The starting design is an 87-residue minibinder that rests two helices against its target, the pyrroloquinoline quinone biosynthesis protein PqqD from Pseudomonadota, and drapes a long loop across the adjoining surface. All structures and outcomes here are computed; none is measured.

Target: MIGPDARPMLAKGVRLREDRVRGGHNLLAPEHVLRVNASSAAILALCDGARGIDEIAEILASTYQGERERIAQDVRALLADLMARRLVET

Starting design: SEEEELRELLRDLEEVYRDALSEMSEKDLDARLQLYRDYLRVAKRILSSKGGKGVIFKQLNFPYWKKKGEEGEEEEEEEEEEEEEEQ

Computed backbone of the complex, before any changes:
């Protein structure tokens, strides 16, 4: 479970890369590639090991429509999924 | 172009591979071999997807958020009386 004090970051050897032909972004790892939407990419761009979930959600709430707590819930859900895939660390 | 994008993607993948390899112990030959096999598998998927319009990569399913700069959609929603009356 990701707590409010966790400071997530991309796992070692994982990169977020813009897809200039189709739009959106690709999440590159040695074992596979995933395509992510703009919302996921915005979250991952803030995952540098220095920000907690509430801070990430607050930053995103300044750019996107939605309440901070709802955004925080979406952030936690994404990061939990990516941690299960070993693409994100805390 | 799609071809240029694929070449750049392969370049980025190579950099990902080299970064991961540089973090491994030189003596862990099994792990290094497995990393190389993984790299080749992903590279082959990228190359085999040339010309495909659909899915090069698995799409992660996550909610779409509207930006605040898109508040014009709320102005479209100000046709609300028309939307609601139609329904």
């Amino acid at each position: 479970m990701i707590g409010p004090d966790a400071r997530p970051m991309l796992a070692k050897g994982v990169r977020l890369r813009e897809d200039r032909v189709r739009g959106g972004h690709n999440l590159l790892a040695p074992e596979h590639v995933l395509r992510v939407n703009a919302s996921s990419a915005a979250i991952l761009a803030l995952c540098d090991g220095a920000r907690g979930i509430d801070e990430i959600a607050e930053i995103l709430a300044s750019t996107y429509q939605g309440e901070r707590e709802r955004i925080a819930q979406d952030v936690r859900a994404l990061l939990a999924d990516l941690m299960a895939r070993r693409l994100v660390e805390t | 172009s799609e071809e240029e994008e694929l070449r750049e993607l392969l370049r980025d993948l190579e950099e990902v591979y080299r970064d991961a390899l540089s973090e491994m112990s030189e003596k862990d030959l099994d792990a290094r071999l497995q990393l190389y096999r993984d790299y080749l598998r992903v590279a082959k998927r990228i190359l085999s997807s040339k010309g495909g319009k659909g899915v090069i990569f698995k799409q992660l399913n996550f909610p779409y958020w509207k930006k605040k700069g898109e508040e014009g959609e709320e102005e479209e929603e100000e046709e609300e009386e028309e939307e609601e009356e139609e329904q």

Helix 1 presents acidic side chains to target K12, R15, R17 and R20, while helix 2 covers target P30 to V33. The loop pairs with the strand at target R35, then lays binder W65 among target I43, L60, Y64 and I71. Below, residues belong to the binder unless marked as the target's, and each candidate is compared with the working design, the best found up to that point.

## Candidate 1: D19E and Q59V

With D19E in helix 1 and Q59V in the loop, predicted binding is stronger, and both are kept. The longer E19 reaches target G13, where aspartate had no steady partner. V59 gives up a hydrogen bond to target R35 but still lies against it. Valine's preference for an extended backbone may suit this stretch, though either replacement could be responsible.

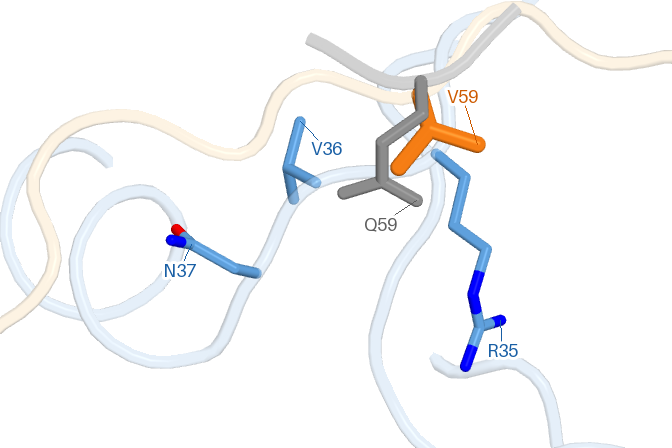
Q59V is shown with the old side chain in gray, the new one in orange, and target R35, V36 and N37 in blue. These views use one predicted model apiece and draw its polar contacts as dashes; a bond that most other predictions lack is treated as absent in the text.

## Candidate 2: K66R and E81A

The loop replacements K66R and E81A weaken predicted binding and are dropped. Arginine keeps lysine's contact and backbone hydrogen bond with target Q65, and position 81 has no steady partner in either form. The contacts do not explain the decline.

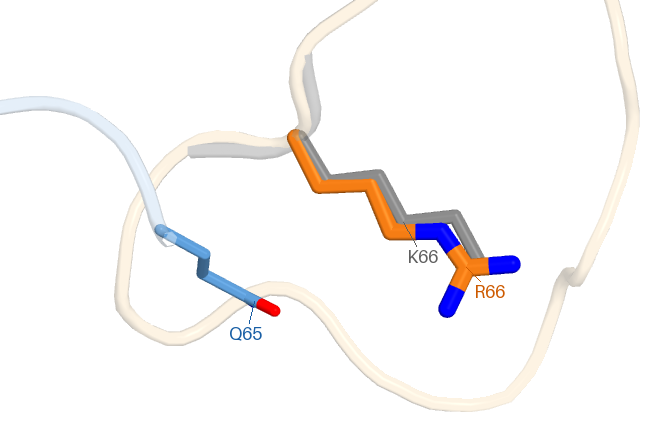
K66R is shown beside target Q65.

## Candidate 3: L9M and K58P

Combining L9M in helix 1 with K58P in the loop strengthens predicted binding, and both enter the working design. M9 stays against target R17 and exchanges target L28 for N26. P58 retains the contact with target L34 and the backbone bond to target R35, while removing a positive charge near target R85. Relief of that repulsion is one plausible contribution.

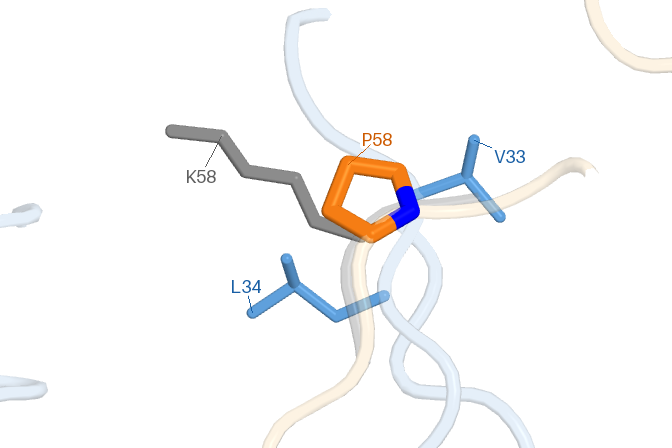
K58P is shown with target V33 and L34.

## Candidate 4: G52L and V59I

G52L and V59I, both in the loop, give weaker predicted binding and are set aside. Glycine only grazes target R22, whereas leucine settles against target V21; position 59 remains in marginal contact with target R35. Elsewhere, M9, E15 and V42 lose packing against target N26, R15 and H32, respectively, which may outweigh what leucine adds.

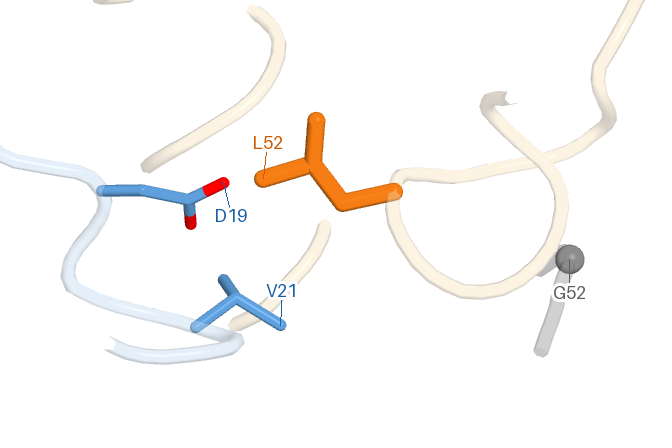
G52L is shown near target D19 and V21, with the old binder laid onto the new pose.

## Candidate 5: F62Q and E86L

After the loop replacements F62Q and E86L, predicted binding is stronger, so both are carried forward. Phenylalanine leans on target D74, A77 and L78. Glutamine instead lies against target V36, N37 and S40, hydrogen bonding to the N37 backbone and to S40, and I56 gains contact with target V33 to R35. Since position 86 has no steady partner, the amide's fit to this polar site is the likelier cause.

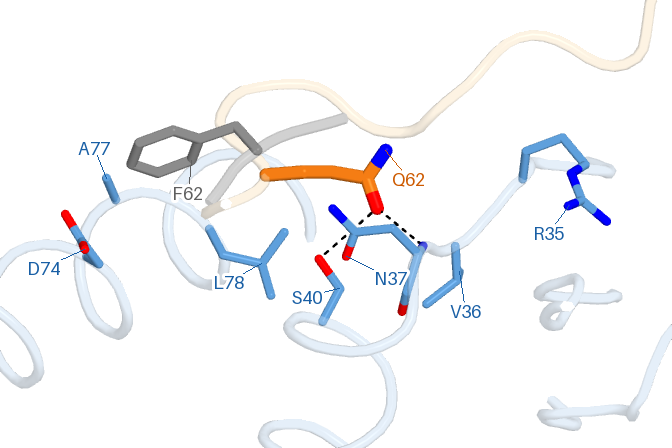
F62Q is shown among target V36, N37, S40, D74, A77 and L78.

## Candidate 6: E5A and Q62I

Pairing E5A in helix 1 with Q62I in the loop makes predicted binding much weaker, and neither is kept. Alanine still touches target R20 and V21 but loses the salt bridge to target R17. Isoleucine bonds to target S40 through its backbone, yet its side chain cannot reproduce glutamine's hydrogen bonds. Either polar loss could matter.

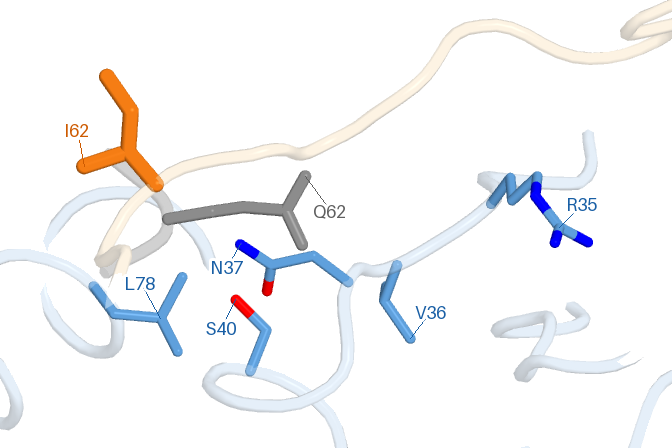
Q62I is shown with target V36, N37 and S40.

## Candidate 7: E23D and E80A

E23D in helix 1 and E80A in the loop yield stronger predicted binding and join the working design. The shorter aspartate preserves the salt bridge to target K12, with less packing in this model, and position 80 has no steady contact before or after. No new interaction accounts for the gain.

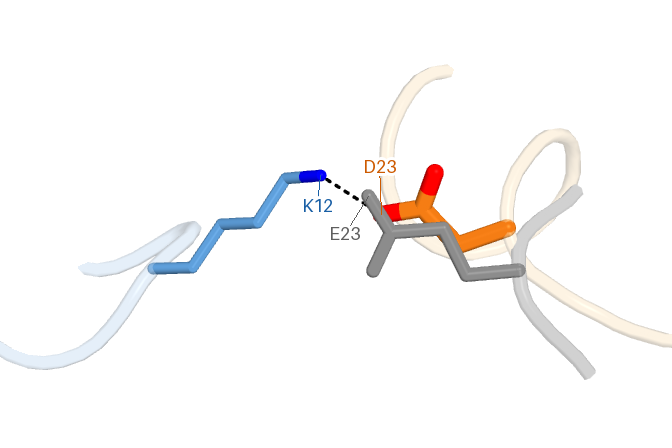
E23D is shown beside target K12.

## Candidate 8: W65L and E85A

With W65L and E85A in the loop, predicted binding is far weaker, and the pair is discarded. Leucine remains against target S39 and Y64 but loses target I43, L60 and I71, along with the hydrogen bond to target D74. Position 85 has no steady partner, so the loss probably reflects a pocket that needs tryptophan's broad ring and its NH donor.

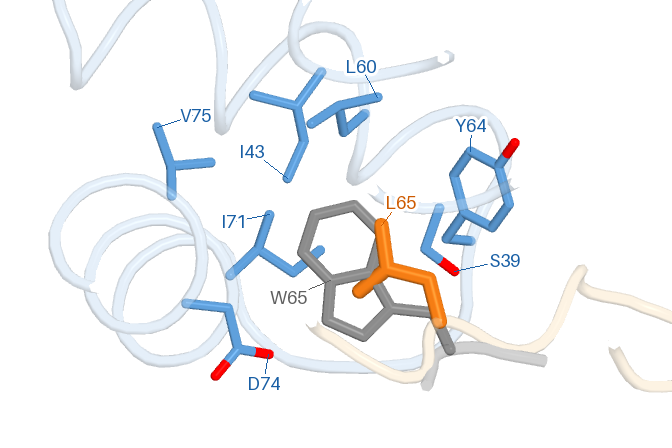
W65L is shown among target S39, I43, L60, Y64, I71 and D74.

## Candidate 9: R18E and A20V

The helix 1 replacements R18E and A20V strengthen predicted binding and are retained. Valine offers more nonpolar surface to target P30, which alanine already touches. Nearby, V16, Y17 and E19 gain contact with target G13, P30 and K12, respectively. Position 18 has no steady partner, although its new negative charge may suit this basic region from a distance.

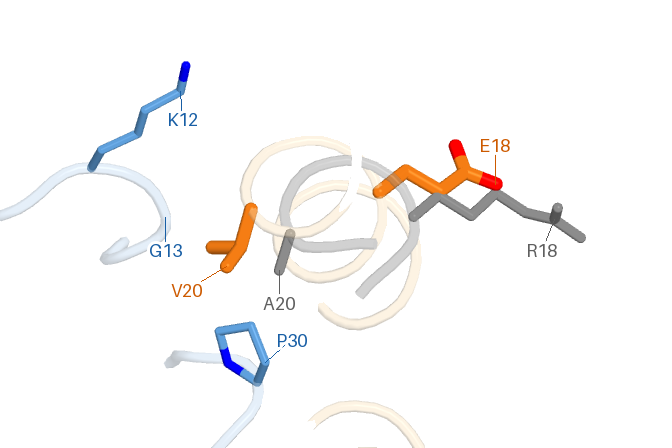
A20V and R18E are shown with target K12, G13 and P30.

## Candidate 10: P58K and Q62F

P58K and Q62F restore two starting loop residues and leave predicted binding much weaker, so the working design stands. Lysine gains contact with target L34 and a backbone bond to target R35. Phenylalanine returns to target D74, A77 and L78, giving up glutamine's side-chain bonds to target N37 and S40, while I56 loses target V33 and L34. This supports a preference for Q62 without isolating it.

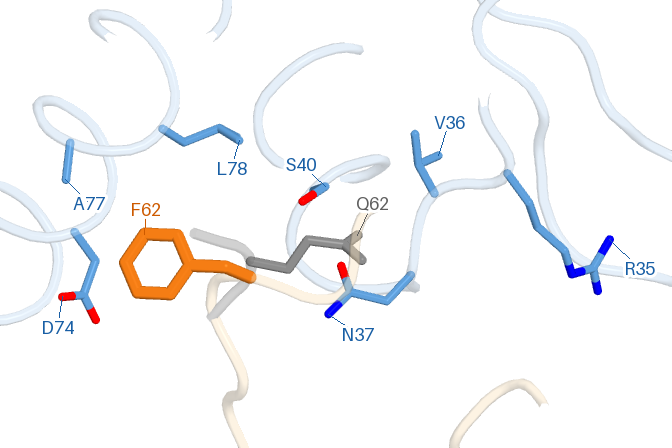
Q62F is shown among target N37, S40, D74, A77 and L78.

## Candidate 11: Y39F and P63T

Y39F in helix 2 and P63T in the loop weaken predicted binding greatly and are rejected. F39 keeps the backbone bond to target P30. Threonine adds a backbone bond to target S39 but loses proline's packing against target S39 and I43. Proline's ring may both fill this surface and brace the loop, though the missing tyrosine hydroxyl could also count.

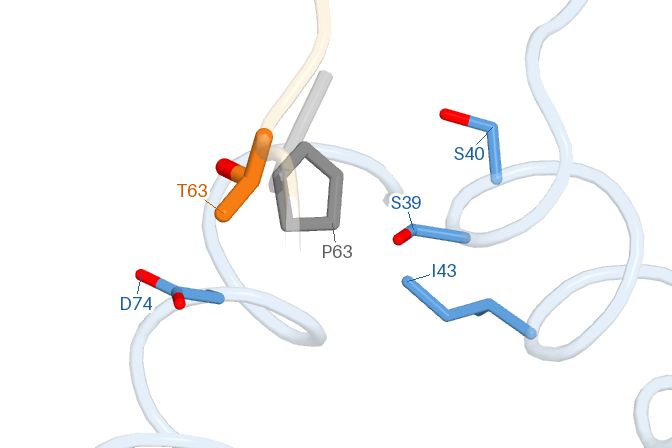
P63T is shown with target S39, S40, I43 and D74.

## Candidate 12: E19Y and W65V

When E19Y in helix 1 accompanies W65V in the loop, predicted binding is much weaker, and neither is adopted. The complex cannot be modelled reliably, so the new contacts are unknown. E19 had touched target K12, and valine is probably too small for the tryptophan pocket, consistent with the result for leucine.

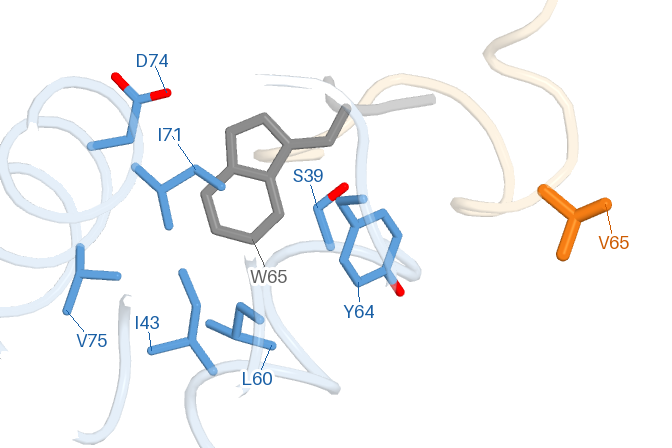
W65V is shown among target I43, L60, Y64, I71 and D74, with the variant laid onto the earlier design's pose.

## Candidate 13: D38E and I56T

D38E in helix 2 and I56T in the loop produce far weaker predicted binding and are dropped. Position 38 touches target E31 with either acid. Isoleucine spans target V33, L34 and R35, whereas the smaller, more polar threonine only brushes the last of these. R41, I46 and S49 also lose contacts, suggesting that helix 2 sits less snugly.

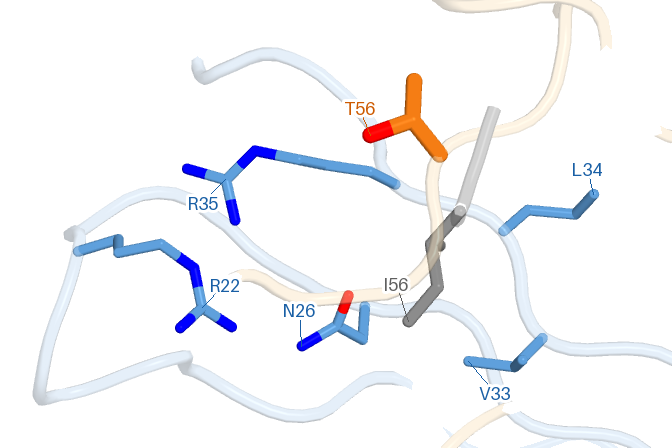
I56T is shown with target V33, L34 and R35.

## Candidate 14: I56S and E75A

With the loop replacements I56S and E75A, predicted binding is weaker, and the working design is unchanged. Serine only skims target L34 and R35, and F57 and V59 lose their backbone bonds to target R35. A75 gives up contact with target N37 and hydrogen bonds to target A38 and S39. The result fits a need for nonpolar bulk at position 56, but position 75 may share the cost.

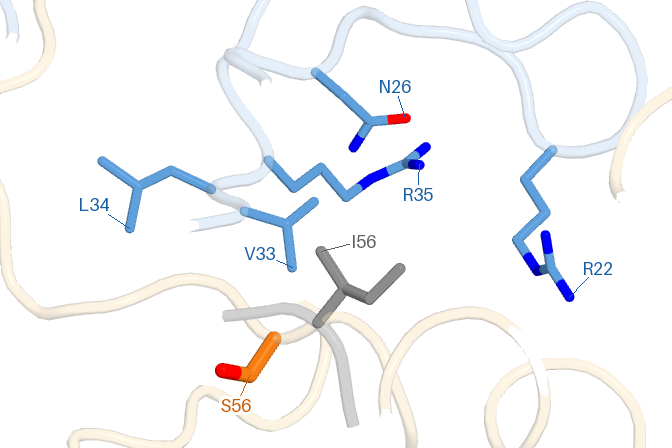
I56S is shown beside target V33, L34 and R35.

## Candidate 15: I46L and F57H

I46L in helix 2 and F57H in the loop sharply weaken predicted binding and are not kept. Position 46 moves from target V33 to target R22 and L28. Histidine lies against target A77, L78 and D81, abandoning the backbone pairing with target R35, and E5 loses its salt bridge to target R17. These scattered changes suggest a less favorable seating of the binder.

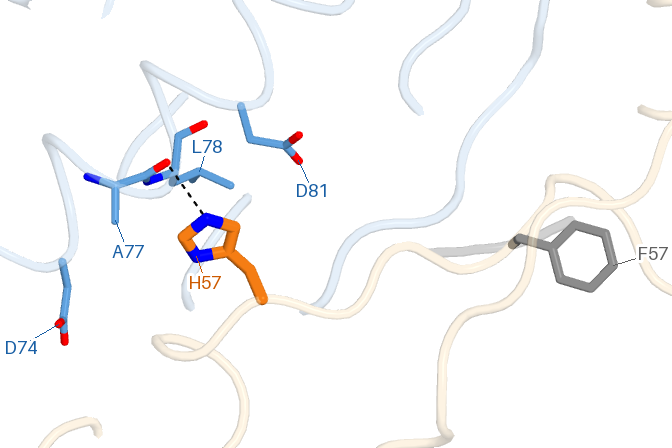
F57H is shown near target D74, A77, L78 and D81, with the old binder laid onto the new pose.

## Candidate 16: P58D and P63W

Exchanging two loop prolines, through P58D and P63W, makes predicted binding much weaker, so both prolines stay. No dependable pose emerges for this variant. P58 had only light contact with target R35, while P63 fitted against target S39, I43 and D74. Crowding by tryptophan and a more flexible loop are possible causes.

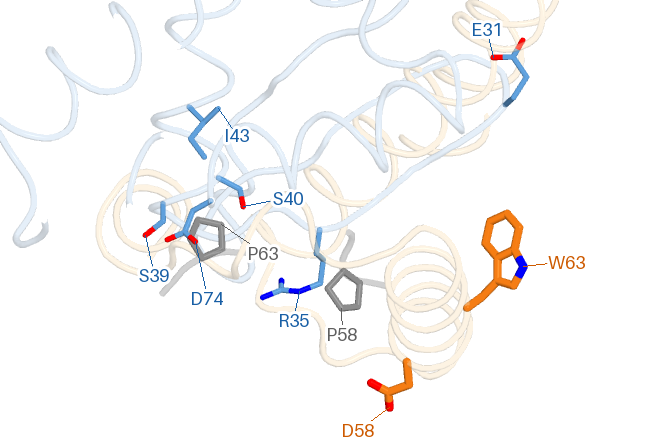
P63W and P58D are shown with target R35, S39, I43 and D74, the variant being laid onto the earlier design's pose.

## Candidate 17: E5A and K66M

With E5A in helix 1 and K66M in the loop, predicted binding is far weaker, and both are discarded. Alanine again forfeits the salt bridge to target R17. Methionine leaves target Q65 for target A38, S39 and Y64, and the binder's pose shifts. Both candidates containing E5A fare poorly, which implicates the glutamate, although it is never replaced alone.

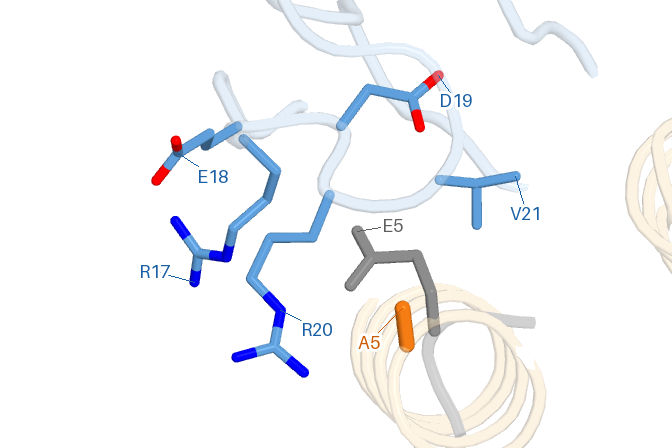
E5A is shown with target R17, D19, R20 and V21.

## The final design and the target's preferences

The best design overall is candidate 9, whose predicted binding is much stronger than the starting design's and whose interface is modelled with confidence. It carries L9M, R18E, D19E, A20V, E23D, K58P, Q59V, F62Q, E80A and E86L.

Final design: SEEEELREMLRDLEEVYEEVLSDMSEKDLDARLQLYRDYLRVAKRILSSKGGKGVIFPVLNQPYWKKKGEEGEEEEEEEAEEEEELQ

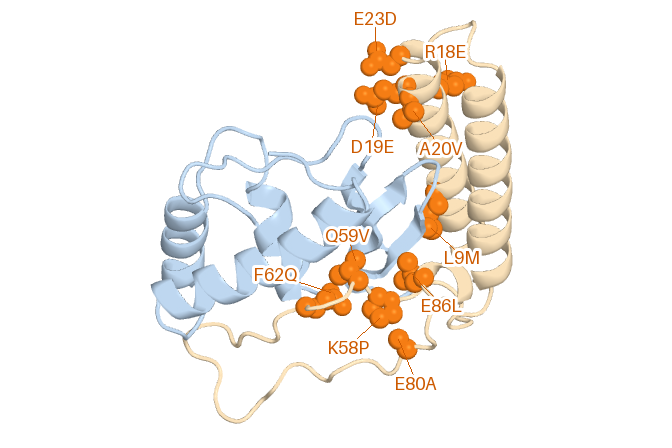
The final complex is shown with the target in pale blue, the binder in pale orange, and side chains that differ from the start as orange spheres.

Because replacements come in pairs, preferences at single positions remain inferences. Along helix 1, the predictions favor acids facing the target's basic residues: E5, D12 and E15 toward target R15 and R17, and D23 toward target K12. Nonpolar side chains complete the helical interface, with V16 and V20 on target P30, and V42 and I46 of helix 2 on target V33.

In the loop, the predictions favor a bulky aliphatic residue at 56, backbone pairing of 57 and 59 with target R35, and an uncharged proline at 58. They also favor an amide at 62 for target N37 and S40, proline at 63, tryptophan at 65 to fill the pocket and bond to target D74, and lysine at 66 beside target Q65. They argue against shrinking W65, placing small polar residues at 56 or hydrophobic ones at 62, replacing P63, removing the acid at 5, or trading the strand pairing for contacts elsewhere.